The target is a RimJ/RimL family protein N-acetyltransferase from Alphaproteobacteria.

Target sequence: MFSVRIDDELELALLVPKYARQNYDIIAAEQDYLNQWLHWPKDTKSYDDLNKFAVESIKEFADGKSMTCAIVYNGAAVGCCGFNSITPTLKKALIGYWLGSEFQGKGIMTRVVKFLIQYGFDELGLEKIETAHAVGNVPSQKVILAAGFEQEGVIKNAENLHGKIVDHVIYGICK

Starting binder sequence: MKKRRAQKEAMDFFVDADAKKLRSGKVDEEDLEDFRYVLRIIEEQLEKNNNDDDDDDDEEEEELKRRRFF

Computed backbone of the complex, before any changes:
């Protein structure tokens, strides 16, 4: 419940305890892989850490500030996606996501990102959706371009990724 | 007046999808537990907002720093 079907294989659901547990198991098992491009997996040290994030994400959803979903593939959570932020005055949202390594190369994230774009435009009345990736993150770049985003710029020194300061490529798609 | 349009539209979208599932008769007890879990958190959060003064918000984007995905 609190979920929506994308297709025969994929569903998005708010981060209820069962999906938070399944996502935590991936985070715990794939620290090296996920920390490559994400700053936070090293700080998720227990299920309780992820469950706190999950509860806060539901509160932010209630307030209209963000939306965080588990990506449910054939009944199991395999990652997260959603709107990291929603800016009502601009009718704009920022998409973020991650996916477990075993589920790469199946077109999952491209399908998810395309769904979020259409949902944002059709159901939330958004006028623009943005996303970004660290320079060098080729898998994320492929998803973003396949979803129809256009590059809008490069932000220098955008993130401290485990002690290395990295640039971001910034993208947008307008309704 | 308080409800943001995006907040209401997102809520309605998920509630409508859940209503369709309930009418199908394919909802088990775990699904109902998930629904009650999420609904309780949402209701408590909305009730808290109604009890606080409306102008104080923490438009501070502090939380955004914790939510970076790809």
């Amino acid at each position: 419940m609190f979920s929506v079907r994308i297709d025969d294989e994929l569903e998005l659901a708010l981060l209820v305890p069962k999906y938070a547990r399944q996502n935590y198991d991936i985070i715990a098992a794939e620290q090296d892989y996920l920390n490559q491009w994400l700053h936070w997996p090293k700080d998720t040290k227990s299920y309780d850490d992820l469950n706190k994030f999950a509860v806060e994400s539901i509160k932010e959803f209630a307030d209209g500030k963000s939306m965080t979903c588990a990506i449910v593939y054939n009944g199991a959570a395999v990652g997260c996606c959603g709107f990291n932020s929603i800016t009502p005055t601009l009718k704009k949202a920022l998409i973020g996501y991650w996916l477990g390594s075993e589920f790469q190369g199946k077109g999952i994230m491209t399908r998810v990102v395309k769904f979020l774009i259409q949902y944002g435009f059709d159901e939330l009345g958004l006028e623009k959706i943005e996303t970004a990736h660290a320079v060098g993150n080729v898998p994320s770049q492929k998803v973003i371009l396949a979803a129809g985003f256009e590059q809008e710029g490069v932000i220098k020194n955008a993130e401290n990724l485990h002690g290395k300061i990295v640039d971001h490529v910034i993208y947008g798609i307008c309704k | 007046m308080k409800k943001r349009r995006a907040q209401k539209e997102a809520m309605d979208f998920f509630v409508d999808a859940d209503a369709k599932k309930l009418r199908s008769g394919k909802v088990d007890e775990e699904d109902l537990e998930d629904f009650r879990y999420v609904l309780r958190i949402i209701e408590e959060q909305l009730e808290k907002n109604n009890n606080d003064d409306d102008d104080d918000d923490d438009e501070e984007e502090e939380e955004l720093k914790r939510r970076r995905f790809f």

Every structure and binding outcome here is a computer prediction, and none has been measured.

## Variant 1: positions 18 and 21

In the binder's first helix, Asp18 goes to Pro and Lys21 to Gly. Asp18 touches target Met1 and hydrogen-bonds to the Phe2 backbone, while Lys21 bonds to target Ser3 and forms a salt bridge with Glu11.

With these swaps, the binder likely ranks far below the starting design, and no reliable bound pose emerges. Both remove polar contacts and tend to destabilize a helix, so either could be responsible.

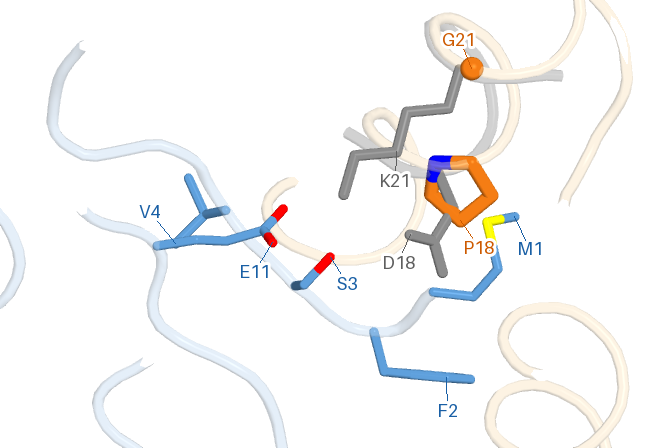
Asp18 to Pro and Lys21 to Gly, overlaid on the earlier pose near target Met1, Phe2, Ser3 and Glu11, with old side chains gray, new ones orange and target residues blue. In every panel, a dashed line is a polar contact in that particular model; the description keeps to bonds found in a majority of the models.

## Variant 2: positions 3 and 7

Early in the same helix, Lys3 goes to Arg and Gln7 to Ser. Lys3 has no stable partner; Gln7 lies along target Ala62 through Gly64, bonding to the Ala62 backbone.

Against the starting design, the pair likely wins on binding, and it becomes the incumbent, the best design so far. Arg3 hydrogen-bonds to the backbone of target Gly64 and Ile86 and rests against Lys65 and Pro88, while Ser7 keeps the Ala62 bond. Binder Met1 also settles against target Pro88, Lys91 and Leu126. Arginine's branched tip plausibly anchors this end of the helix, though the swaps are not tested separately.

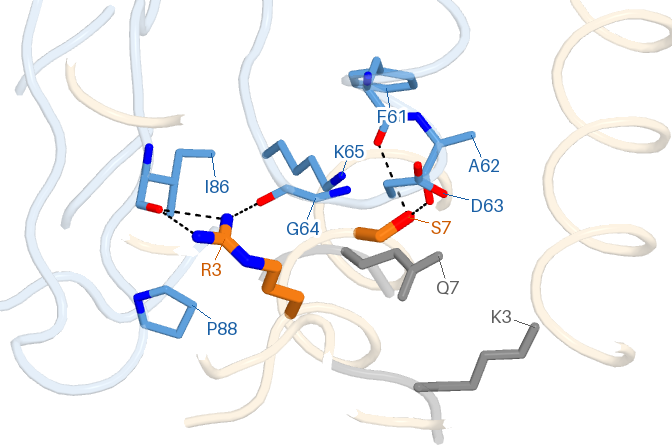
Lys3 to Arg and Gln7 to Ser, near target Ala62, Gly64, Ile86 and Pro88.

## Variant 3: positions 3 and 13

Arg3 goes to Phe and Phe13 to Leu. Arg3 holds those backbone bonds, and Phe13 sits against target Val4, Phe115, Tyr119 and Glu123.

With both in place, predicted binding falls. Phe3 still covers target Gly64, Lys65 and Pro88 but cannot donate hydrogen bonds, and the smaller Leu13 no longer reaches Val4 or Phe115. Binder Met1 loses its hold too. Either swap could explain the drop.

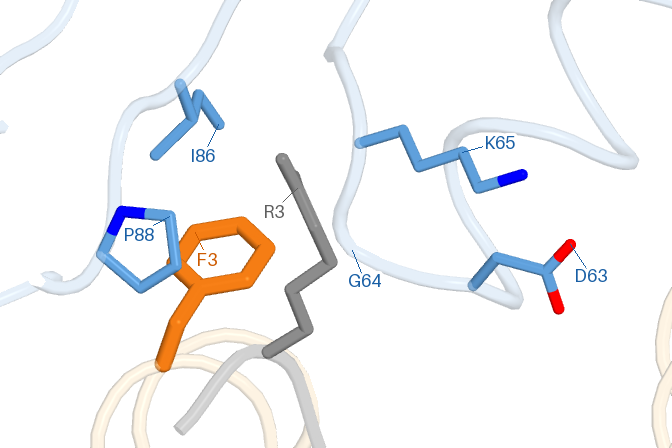
Arg3 to Phe, near target Gly64, Lys65, Ile86 and Pro88.

## Variant 4: positions 34 and 46

In the second helix, Asp34 goes to Glu and Leu46 to Gln. Asp34 touches target Val16 and pairs with Lys18; Leu46 leans on target Ala62.

This variant is predicted to be a weaker binder than the incumbent. Glu34 trades the salt bridge for packing and a backbone bond at target Lys18, and Gln46 only grazes Ala62. Binder Met1 again comes loose, a distant change that these local contacts do not explain.

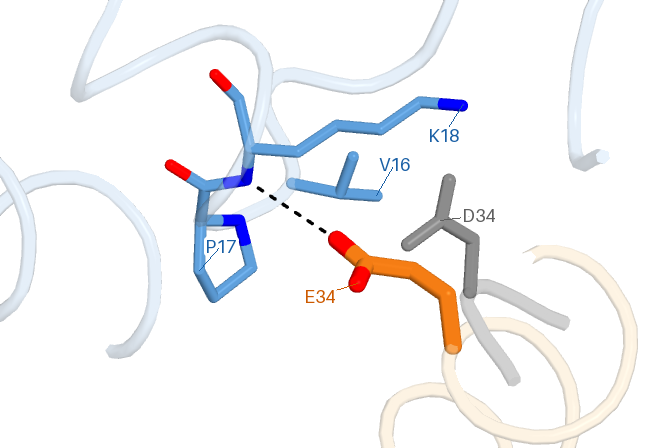
Asp34 to Glu, beside target Val16, Pro17 and Lys18.

## Variant 5: positions 38 and 59

Val38 goes to Gln and, in the third helix, Glu59 to Asp. Val38 nestles against target Phe2 and Ile58, and Glu59 forms a salt bridge with target Lys65.

The resulting binder likely ranks far below the incumbent, with no convincing pose. Forcing a polar amide against hydrophobic residues seems the larger cost, although the shorter acid may contribute.

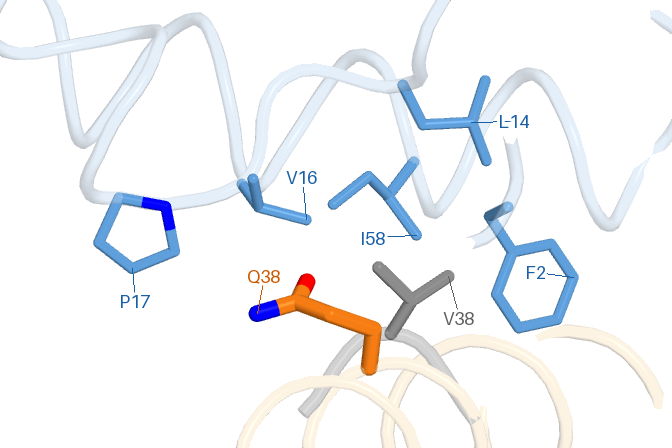
Val38 to Gln, overlaid on the earlier pose near target Phe2, Val16 and Ile58.

## Variant 6: positions 69 and 70

At the binder's tail, Phe69 goes to Ala and Phe70 to Tyr. In the incumbent, Phe69 contacts target Gly96 and Ala132, while Phe70 touches Tyr97 and bonds through its backbone to Asn137 and Ser140.

Against the incumbent, the pair likely ties on binding and is not kept. Ala69 touches target Tyr97, and Tyr70 preserves its predecessor's contacts and adds Leu38. A ring at 69 appears dispensable, unless Tyr70 is compensating.

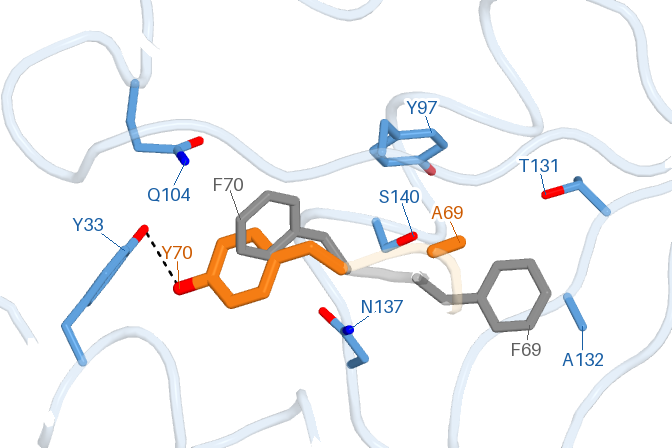
Phe69 to Ala and Phe70 to Tyr, near target Tyr97, Ala132, Asn137 and Ser140.

## Variant 7: positions 45 and 70

Gln45 goes to Met and Phe70 to His. Gln45, in the second helix, lies against target Lys59 and Ala62 and hydrogen-bonds to Asp63; Phe70 rests on target Tyr97.

With these in place, predicted binding falls sharply. Met45 retains target Lys59 and Ala62 but loses Asp63, His70 finds no lasting partner, and binder Met1 lets go. The lost hydrogen bond and the detached terminal residue are both plausible causes.

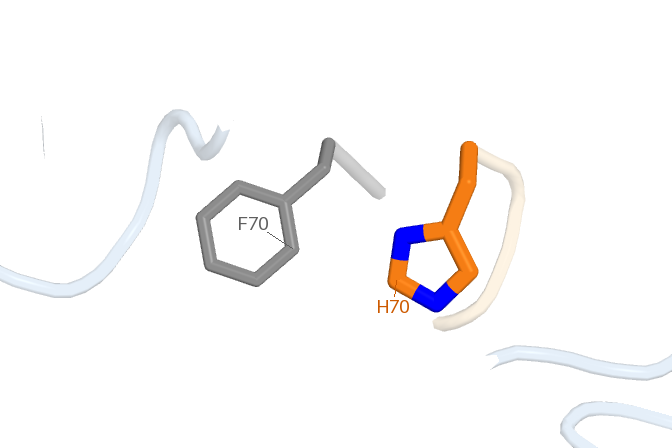
Phe70 to His, with the old binder overlaid on the new pose and no target residue near enough to draw.

## Variant 8: positions 10 and 34

Ala10 goes to Leu and Asp34 to Asn. Ala10, in the first helix, touches only target Phe61, while Asp34 contacts target Val16 and pairs with Lys18.

The variant is predicted to be an improved binder and becomes the incumbent. Leu10 reaches target Phe61, Gly64, Met67, Ile86, Tyr119 and Leu124, apparently filling a hydrophobic pocket that alanine left largely empty. Asn34 keeps Val16 and gives up the salt bridge, but binder Glu30 now pairs with target Lys18. The pocket is the likelier source of the gain, though neither swap is isolated.

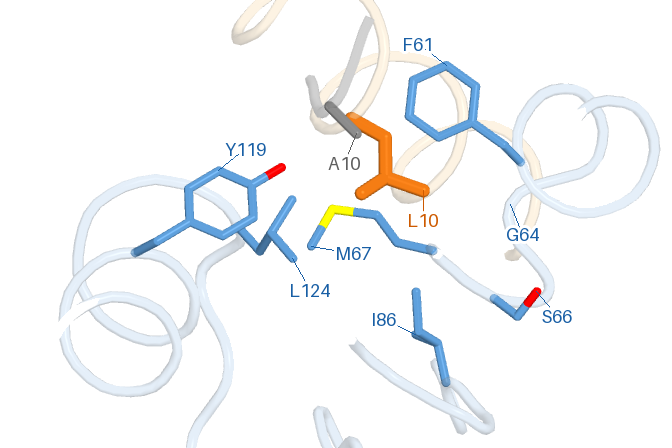
Ala10 to Leu, among target Phe61, Met67, Ile86, Tyr119 and Leu124.

## Variant 9: positions 7 and 9

Ser7 goes to Thr and Glu9 to Lys. Ser7 bonds to the backbone of target Ala62, and Glu9 rests against target Leu124.

With these swaps, the binder likely ranks alongside the incumbent, which stays. Thr7 shifts its bonding to the backbone of target Asp63 and Gly64, and Lys9 still touches Leu124. The replacements seem to do much the same jobs, despite the charge reversal.

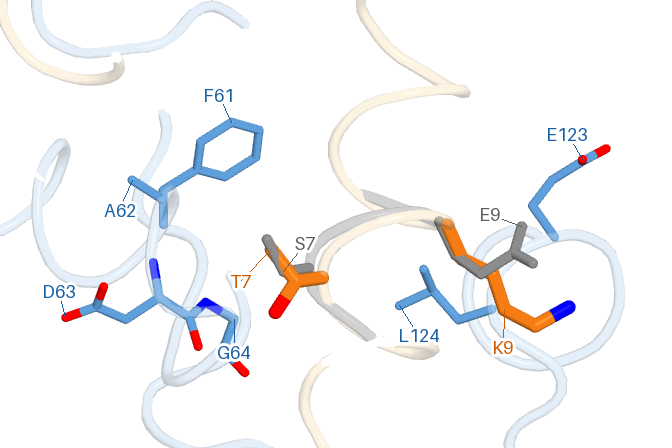
Ser7 to Thr and Glu9 to Lys, near target Ala62, Asp63, Gly64 and Leu124.

## Variant 10: positions 37 and 42

In the second helix, Tyr37 goes to Phe and Ile42 to Val. Tyr37 covers target Val16 and Pro17; Ile42 meets target Phe2, Phe61 and Ala62.

Against the incumbent, the pair likely loses on binding. Phe37 keeps target Pro17 and exchanges Val16 for Ile58, while Val42 retains only Ala62. Valine is probably too short to reach the target's aromatic rings, though the missing hydroxyl at 37 may also matter.

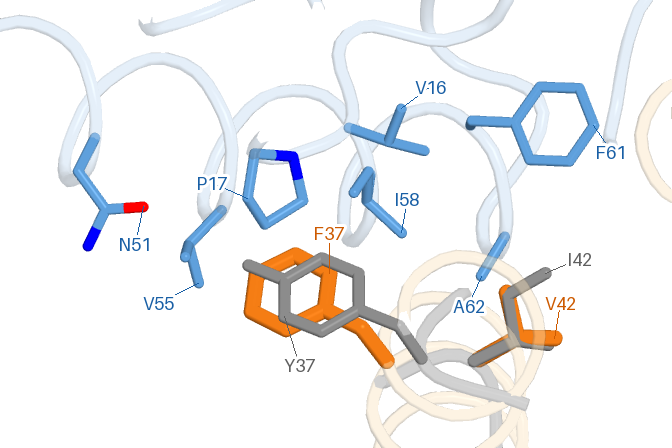
Tyr37 to Phe and Ile42 to Val, near target Val16, Pro17, Ile58, Phe61 and Ala62.

## Variant 11: positions 34 and 41

Asn34 goes to Arg and Ile41 to Met. Asn34 touches target Val16, and Ile41 sits against target Val55 and Ile58.

With both in place, modelled binding drops steeply. Arg34 keeps Val16 but brings a positive charge close to target Lys18, and Met41 loses Val55. Repulsion and a looser hydrophobic fit may both contribute.

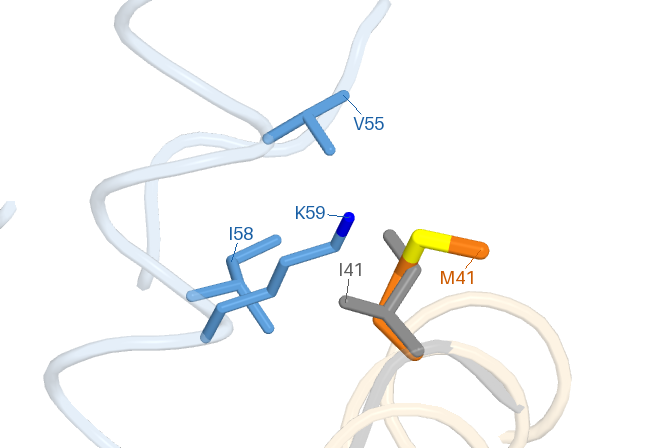
Ile41 to Met, beside target Val55, Ile58 and Lys59.

## Variant 12: positions 9 and 69

Glu9 goes to Arg and Phe69 to Arg. Glu9 touches target Leu124, and Phe69 now lies against target Cys80, Gly96, Tyr97 and Trp98.

This variant is predicted to be a stronger binder and takes over as incumbent. Arg9 keeps its contact with target Leu124 and adds a hydrogen bond to that backbone, while Arg69 moves to target Phe53 and bonds to Thr68. Either new bond could help. Since the Lys9 variant only tied, positive charge at 9 is probably not the whole explanation.

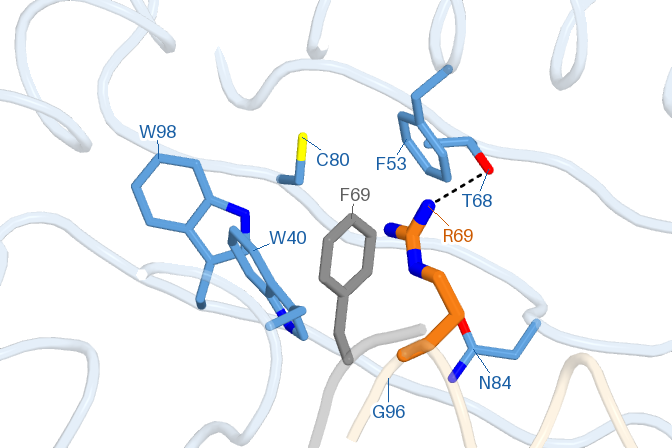
Phe69 to Arg, near target Phe53, Thr68, Cys80 and Trp98.

## Variant 13: positions 1 and 62

Binder Met1 goes to Glu and Glu62 to Ser. Met1 touches target Pro88 and Lys91, with a backbone bond to Pro88; Glu62, in the third helix, contacts target Ser85.

With these swaps, the binder likely ranks below the incumbent. Neither new residue holds a stable contact. Glutamate presumably suits the proline surface less well than methionine does, and serine may be too short to reach target Ser85.

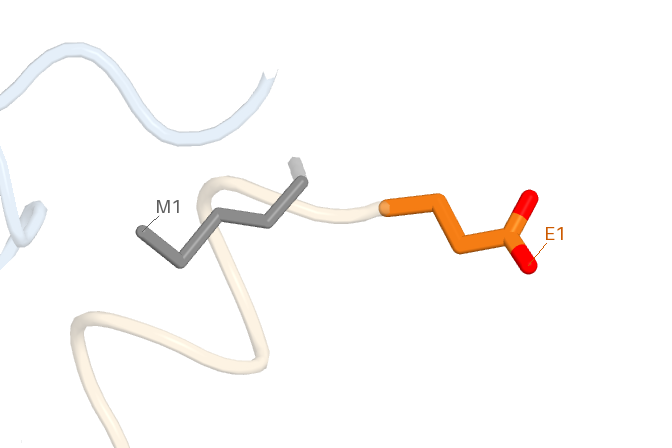
Met1 to Glu, with the old binder overlaid on the new pose and no target residue within drawing range.

## Variant 14: positions 37 and 45

Tyr37 goes to Ser and Gln45 to Arg. Tyr37 rests on target Pro17, and Gln45 spans target Lys59, Ala62 and Asp63, bonding to the last.

Against the incumbent, the pair likely loses heavily on binding. Ser37 leaves target Pro17 uncovered, and binder Asn34 slips off Val16. Arg45 forms a salt bridge with target Asp63 but also approaches the like-charged Lys65. Lost ring packing and repulsion may together outweigh the new ion pair.

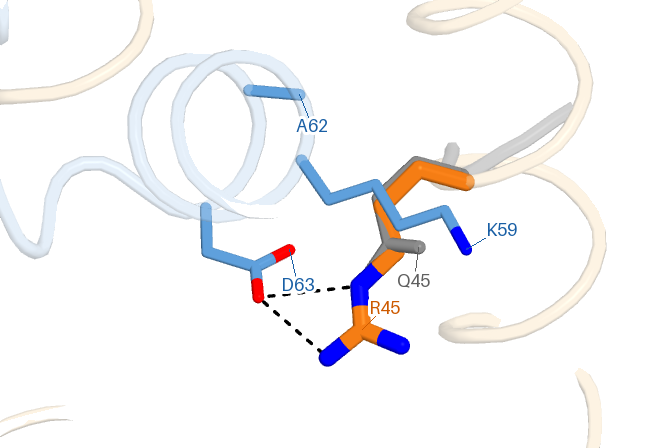
Gln45 to Arg, beside target Lys59, Ala62 and Asp63.

## Variant 15: positions 18 and 41

Asp18 goes to Pro and Ile41 to Val. Asp18 engages target Met1 and the Phe2 backbone, while Ile41 contacts target Val55 and Ile58.

With these in place, predicted binding falls a long way, and no pose can be trusted. The same happened with Pro18 in variant 1, which points to proline disrupting the helix, although Val41 cannot be cleared.

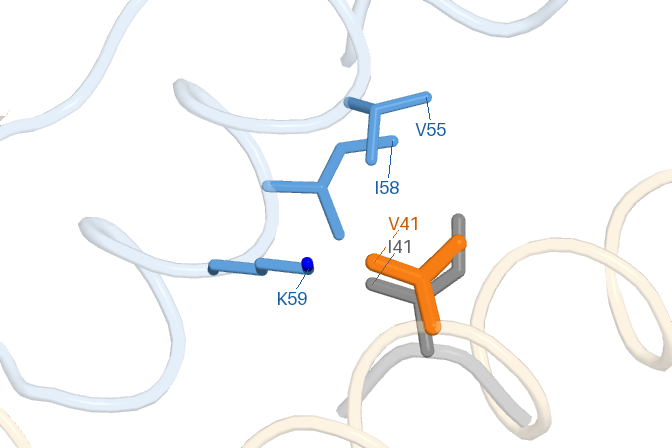
Ile41 to Val, near target Val55, Ile58 and Lys59.

## Variant 16: positions 6 and 17

In the first helix, Ala6 goes to Val and Ala17 to Ile. Ala6 just brushes target Gly64 and Pro88, and Ala17 touches target Val4.

The variant is predicted to be a better binder and becomes the incumbent. Val6 fits against target Gly64, Ile86 and Pro88, Ile17 stays on Val4, and binder Val15 gains target Phe2. The larger side chains probably fill spare room, even though binder Leu10, Met11 and Phe13 give up some contact.

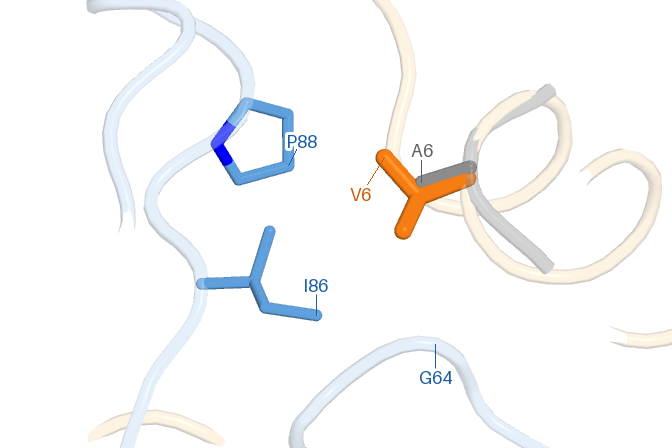
Ala6 to Val, beside target Gly64, Ile86 and Pro88.

## Variant 17: positions 30 and 46

Glu30 goes to Ser and Leu46 to Gln. Glu30 forms a salt bridge with target Lys18, and Leu46 touches target Ala62.

With these swaps, the binder likely ranks level with the incumbent, which stays. Both contacts disappear, so neither seems essential. This also makes Glu34 the likelier cause of the loss in variant 4, though the surrounding sequence has since changed.

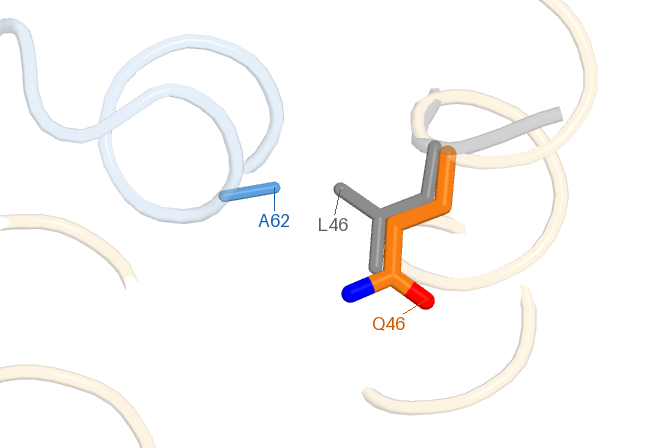
Leu46 to Gln, near target Ala62.

## The resulting design

The best design overall is variant 16, which has a confidently modelled interface and is predicted to bind far better than the start. It carries Lys3 to Arg, Ala6 to Val, Gln7 to Ser, Glu9 to Arg, Ala10 to Leu, Ala17 to Ile, Asp34 to Asn and Phe69 to Arg.

Final binder sequence: MKRRRVSKRLMDFFVDIDAKKLRSGKVDEEDLENFRYVLRIIEEQLEKNNNDDDDDDDEEEEELKRRRRF

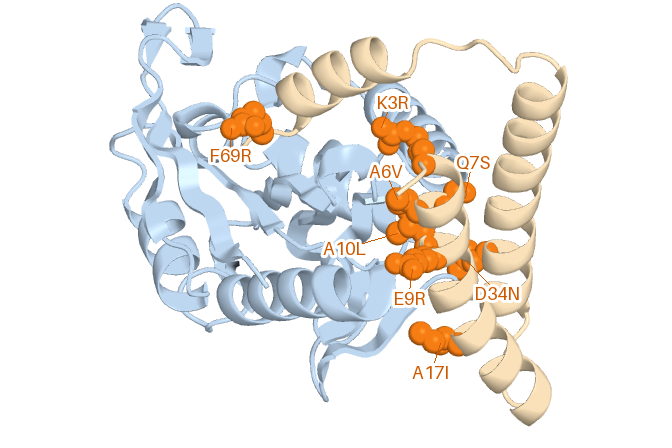
The whole final complex, with the target pale blue, the binder pale orange and side chains that differ from the start as orange spheres.

## What this target wants

Because the swaps came in pairs, preferences at single positions are inferences. The predictions favor a well-filled hydrophobic face on the binder's first helix: Val6 against target Ile86 and Pro88, Leu10 in the pocket of target Phe61, Met67, Tyr119 and Leu124, and Phe13, Phe14 and Ile17 around target Val4. At its edges they favor binder Met1 on target Pro88, arginines at 3 and 9 bonding to target backbone, and a small hydroxyl side chain at 7.

On the second helix, they favor keeping Tyr37 over target Pro17 and the branched Val38, Ile41 and Ile42 against target Phe2, Val55, Ile58 and Phe61. Neutral amides suit position 34, near target Lys18, and position 45, bonding to target Asp63. Binder positions 30 and 46 look tolerant. The tail's contacts shift between models, so its lessons are less certain, but Phe or Tyr at 70 fares acceptably and 69 need not be aromatic.

The predictions argue against proline or glycine within the first helix, a polar residue at 38, smaller side chains at 13, 37 or 42, and positive charge at 34 or 45, where target lysines lie close.